# Nanobody mutations against an ABM domain-containing protein

Target, an ABM domain-containing protein: MKTIVVRYQVKPNRADENQQLIEAVFAQLDEREPEGFTYKVFRLEDGVSFIHVVIEHDVDHADSLQAVPAFQAFVADIADRCDVPPVAMGATVVGGYR

Starting nanobody, numbered sequentially: QVQLVESGGGLVQAGDSLRLSCAASGRTVEGHSFGWFRQALGKEREFVAVISADDGNTYYTDSVKGRFTISRDNAKNTVYLQMNSLKPEDTAVYYCARALILLEGLPWSPELYVYWGQGTQVTVSS

All structures and outcomes here are computational predictions, not measurements.

## E104→F and L106→F

In the binder's CDR3, E104 grazes target V75, A76 and D77, while L106 rests on target P86. The two mutations make predicted binding about the same. F104 settles against V75 and F106 keeps P86, so aromatic bulk seems tolerated but unnecessary. Neither is kept.

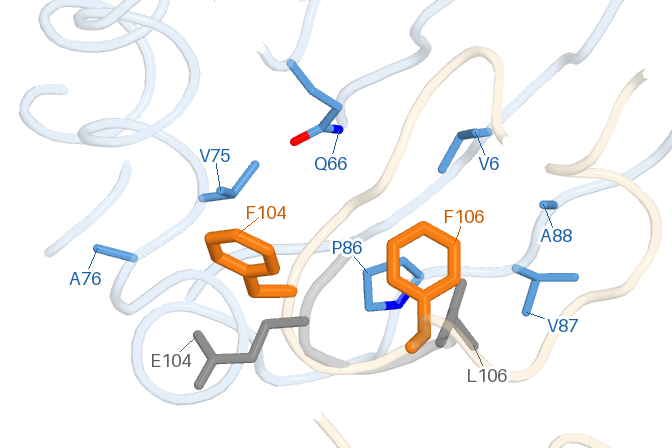
E104→F and L106→F near target V75 and P86, with old side chains gray, new ones orange and target residues blue. Here and below, any dashes link polar atoms that lie close in one sampled model; the description keeps to bonds found in a majority of the models.

## S33→H and Y115→V

S33 in CDR1 brushes target Q66, and Y115 in CDR3 lies against target V59. In this mutant, predicted recognition of the target is poorer. No reliable pose emerges; histidine may crowd Q66, or valine may fall short of V59.

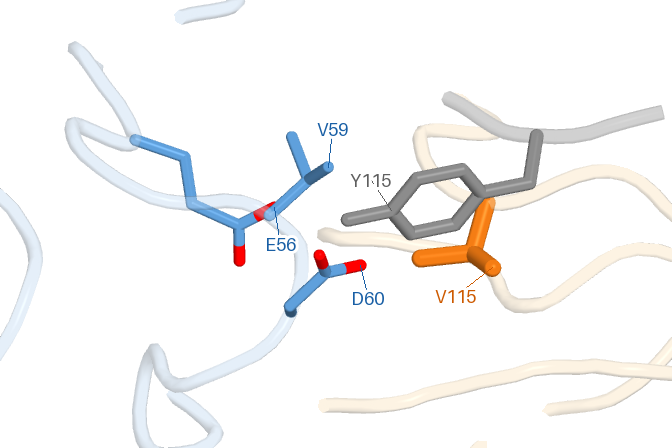
Y115→V beside target E56, V59 and D60.

## G26→R and Y115→I

G26 in CDR1 grazes target D60, next to Y115's partner V59. With both mutations, engagement will likely be preserved. R26 hydrogen-bonds to target H61 and I115 keeps V59, but binder R27 loses its bonds to the target backbone. Gains and losses may cancel, and the parent sequence stays.

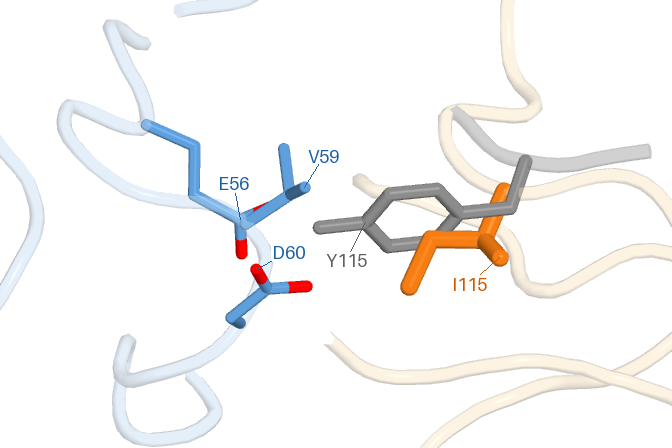
Y115→I beside target E56, V59 and D60.

## L100→K and L102→F

In CDR3, L100 covers target strand residues K2, I4, V54 and E56, while L102 touches target Q66 and bonds to it through its backbone. The mutant is predicted to associate far less readily than the parent sequence. Its placement is uncertain, but burying lysine's charge near I4 and V54 is a plausible cost.

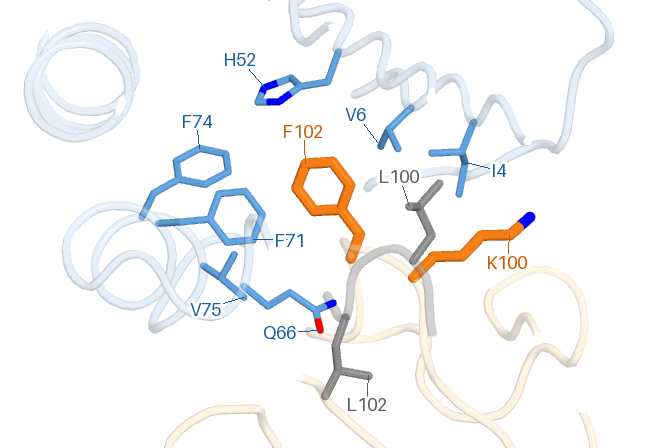
L100→K and L102→F with target I4, V6, Q66 and F71.

## D54→E and L103→Q

D54 in CDR2 touches target A67 and hydrogen-bonds to target Q72; L103 in CDR3 meets target V6. The short version: likely worse binding. There is no dependable pose, though polar glutamine may suit the leucine's hydrophobic surroundings poorly.

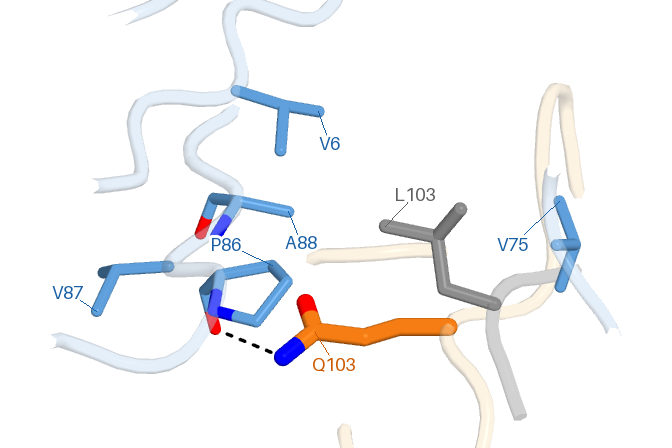
L103→Q near target V6, V75 and P86.

## I101→F and L106→I

I101 in CDR3 skims target I4, V6, V54, L65 and Q66, and L106 rests on target P86. When both mutations are introduced, the modelled complex is about as tight. F101 presses on target V6, V54 and F71, and I106 retains P86. The contacts do not explain why added packing brings no gain, and the parent sequence stays.

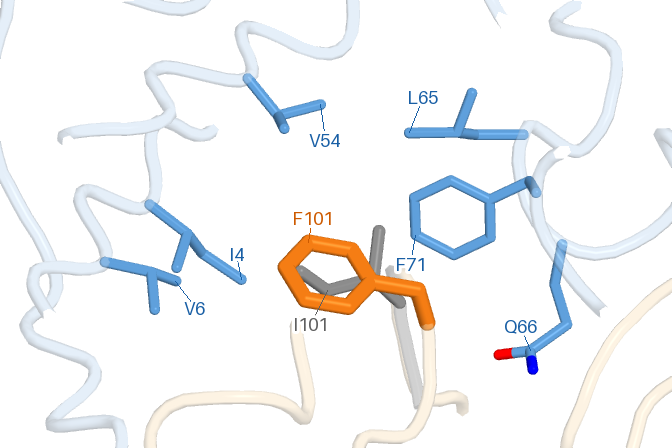
I101→F among target V6, V54 and F71.

## A53→P and E111→V

A53 in CDR2 touches target Q66, and E111 in CDR3 lies against target M89. Together, the mutations make predicted binding much stronger, and this mutant becomes the parent sequence.

P53 extends to target A67. V111 covers target A88 and M89 and forms a backbone hydrogen bond to target K2, while binder Y115 gains bonds to target D60. Proline may steady CDR2, and valine probably suits this nonpolar stretch of strand better than a carboxylate, but their contributions are not separated.

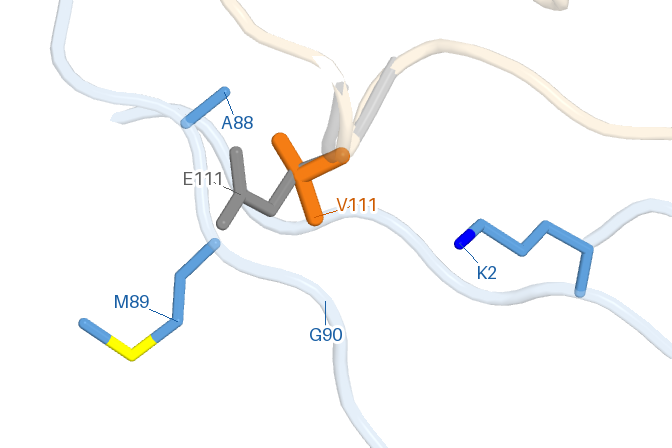
E111→V beside target K2, A88 and M89.

## R98→L and V111→I

R98 in CDR3 forms a salt bridge with target E56 and bonds to the backbone of target V59; V111 meets target K2, A88 and M89. In this mutant, predicted recognition is far poorer. No trustworthy pose results. Leucine cannot replace arginine's polar interactions, a likely cause, though isoleucine's bulk may contribute.

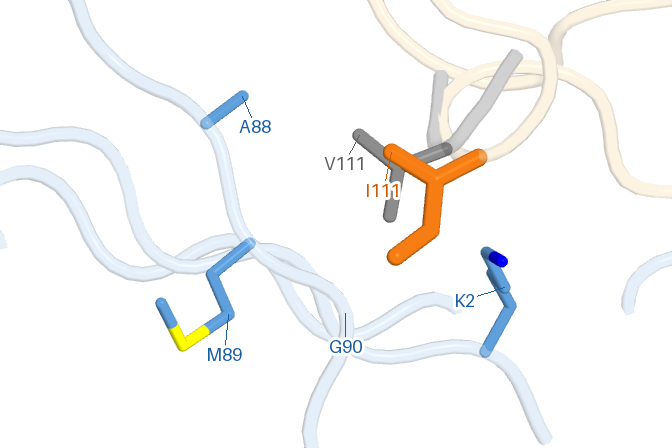
V111→I laid onto the parent sequence's pose, near target K2, A88 and M89.

## L100→V and L102→W

Binder L100 now contacts target K2, I4 and E56, and L102's backbone bonds to target Q66. If the binder takes on both mutations, its engagement will likely be greatly enhanced. Both join the parent sequence.

V100 keeps I4 and E56, and W102 leans on Q66 while retaining the bond. Binder I101 gains target L65, and binder V114 gains target V59. The smaller valine may let the loop seat more closely.

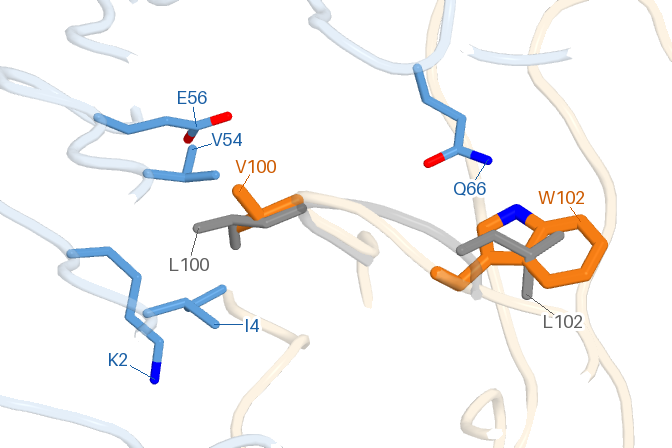
L100→V and L102→W with target I4, E56 and Q66.

## S109→N and L112→V

In CDR3, S109 grazes target A88, while L112 sits against target I4 and A88. The mutant is expected to associate far less readily than the parent sequence. N109 remains peripheral and V112 scarcely reaches either partner, suggesting that leucine's length matters.

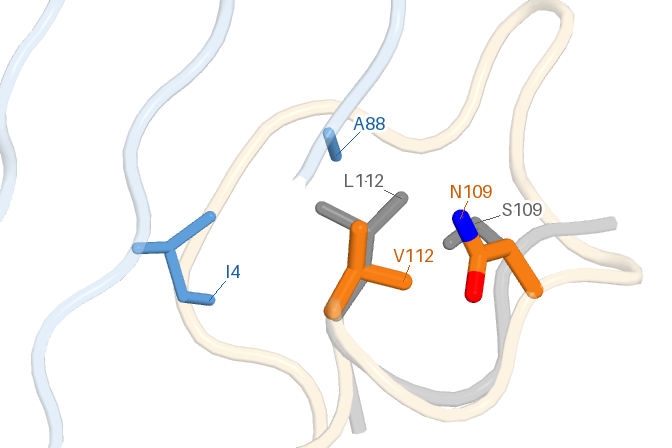
S109→N and L112→V near target I4 and A88.

## L103→I and L112→V

Binder L103 now rests on target V75 and P86, and L112 on target I4 and A88. In short: likely much worse binding. I103 leaves P86 for target helix residues F71, V75 and I78, and V112 loses A88. Shortening residue 112 is again suspect, although the shift at 103 may also cost.

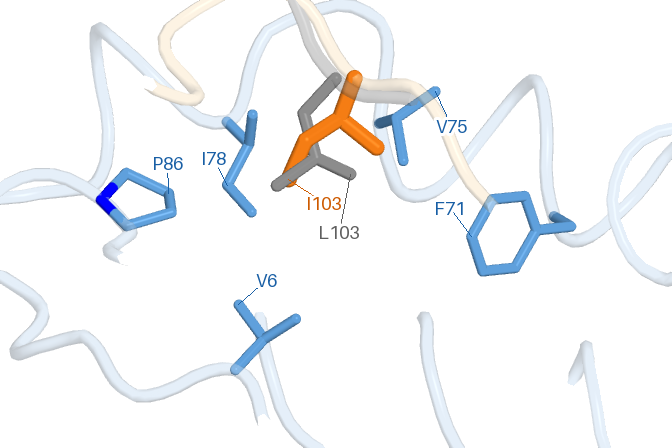
L103→I among target F71, V75, I78 and P86.

## H32→Y and L112→S

H32 in CDR1 lies against target S64, and L112 covers target I4 and A88. When these mutations are introduced, the predicted complex is far weaker. The binder cannot be placed reliably. Small, polar serine probably gives up the hydrophobic contact, though tyrosine's role is unresolved.

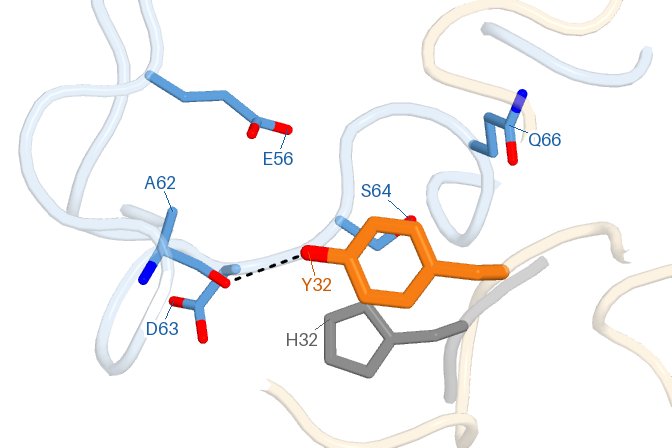
H32→Y near target D63, S64 and Q66.

## S33→A and W102→L

Binder S33 brushes target Q66, which W102 holds through packing and a backbone bond. The pair makes essentially no difference to predicted binding, and the parent sequence stays. A33 remains marginal and L102 keeps both interactions. Tryptophan thus appears dispensable, which hints that V100 drove the earlier gain.

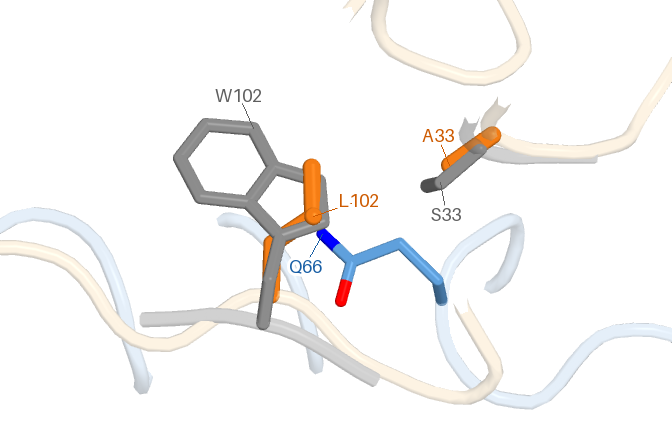
S33→A and W102→L beside target Q66.

## D54→S and L103→W

Binder D54 now only grazes target Q72, while L103 spans target V75 and P86. Predicted recognition is far poorer in this mutant. S54 stays peripheral. W103 reaches target V6, F71, F74, V75 and I78 but leaves P86, and binder V2 and R27 lose contacts with the target's D60–A62 loop. The large ring may displace the binder despite its added packing.

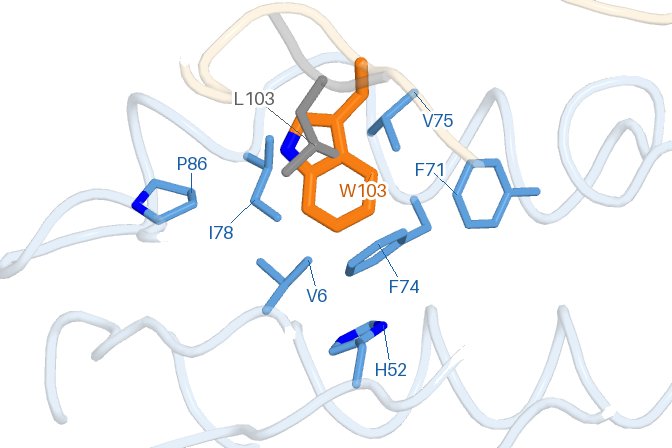
L103→W among target V6, F71, F74, V75 and I78.

## G31→F and P53→R

G31 in CDR1 skims target S64 and A67, and P53 sits on target Q66 and A67. With both mutations, engagement will likely be severely impaired. No convincing pose is found; either large side chain could crowd the start of this target helix.

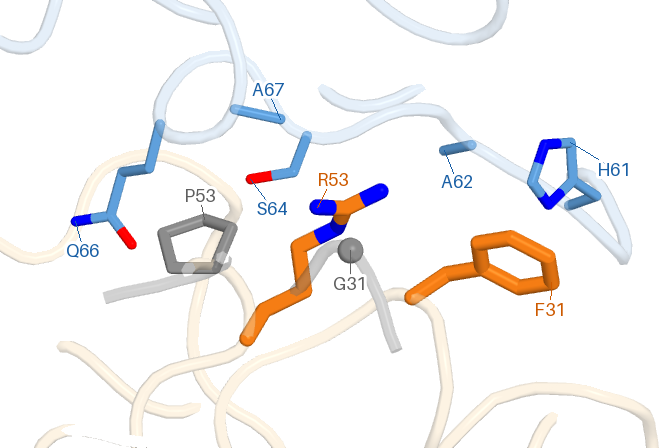
G31→F and P53→R near target S64, Q66 and A67.

## W102→L and V111→S

Binder W102 holds target Q66, and V111 covers target A88 and M89. The mutant is predicted to associate far less readily than the parent sequence. L102 keeps only its backbone bond. S111 bonds to target K2 and the backbone of target G90 but loses valine's packing. Since W102→L is tolerated alongside S33→A, serine is the likelier cause.

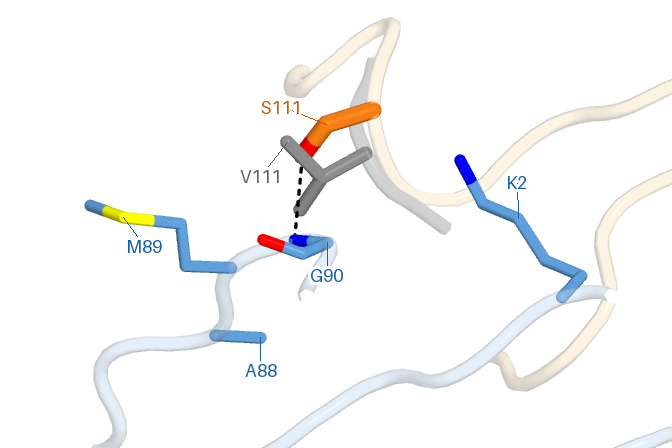
V111→S beside target K2, A88, M89 and G90.

## I101→M and L103→T

Binder I101 contacts target L65 and F71, and L103 contacts target V75 and P86. The short version: likely much worse binding. Without a reliable pose the cause is uncertain, but shorter, more polar threonine may leave the hydrophobic surface poorly covered.

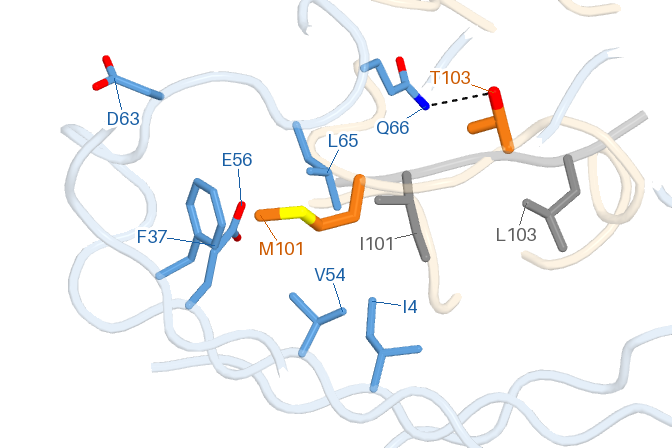
I101→M and L103→T with target I4, V54, L65 and Q66.

## The design with A53→P, L100→V, L102→W and E111→V

The best design carries these four mutations. Its interface is confidently modelled, and it is predicted to bind far better than the starting nanobody.

Final sequence: QVQLVESGGGLVQAGDSLRLSCAASGRTVEGHSFGWFRQALGKEREFVAVISPDDGNTYYTDSVKGRFTISRDNAKNTVYLQMNSLKPEDTAVYYCARAVIWLEGLPWSPVLYVYWGQGTQVTVSS

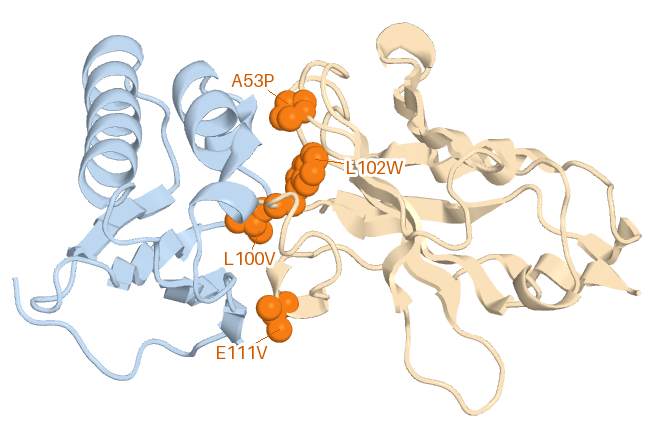
The final complex, with the target pale blue, the binder pale orange and the mutated side chains as orange spheres.

The predictions favor a CDR3 that lays moderately sized aliphatic side chains across the target's strands and helices: V100 on I4, L103 between V75 and P86, V111 on A88 and M89, and L112 across I4 and A88. Binder positions 101, 102 and 106 accept more than one hydrophobic shape.

Around that core, they favor polar anchors, with binder R98 paired to target E56, and binder R27 and Y115 hydrogen-bonding to the target's V59–A62 loop. Compact P53 suits target Q66 and A67.

Because the mutations come in pairs, the warnings are inferences. The predictions argue against charged or polar residues at binder positions 100, 103, 111 and 112, against shortening L112 or removing R98, and against large side chains at 31, 53 and 103.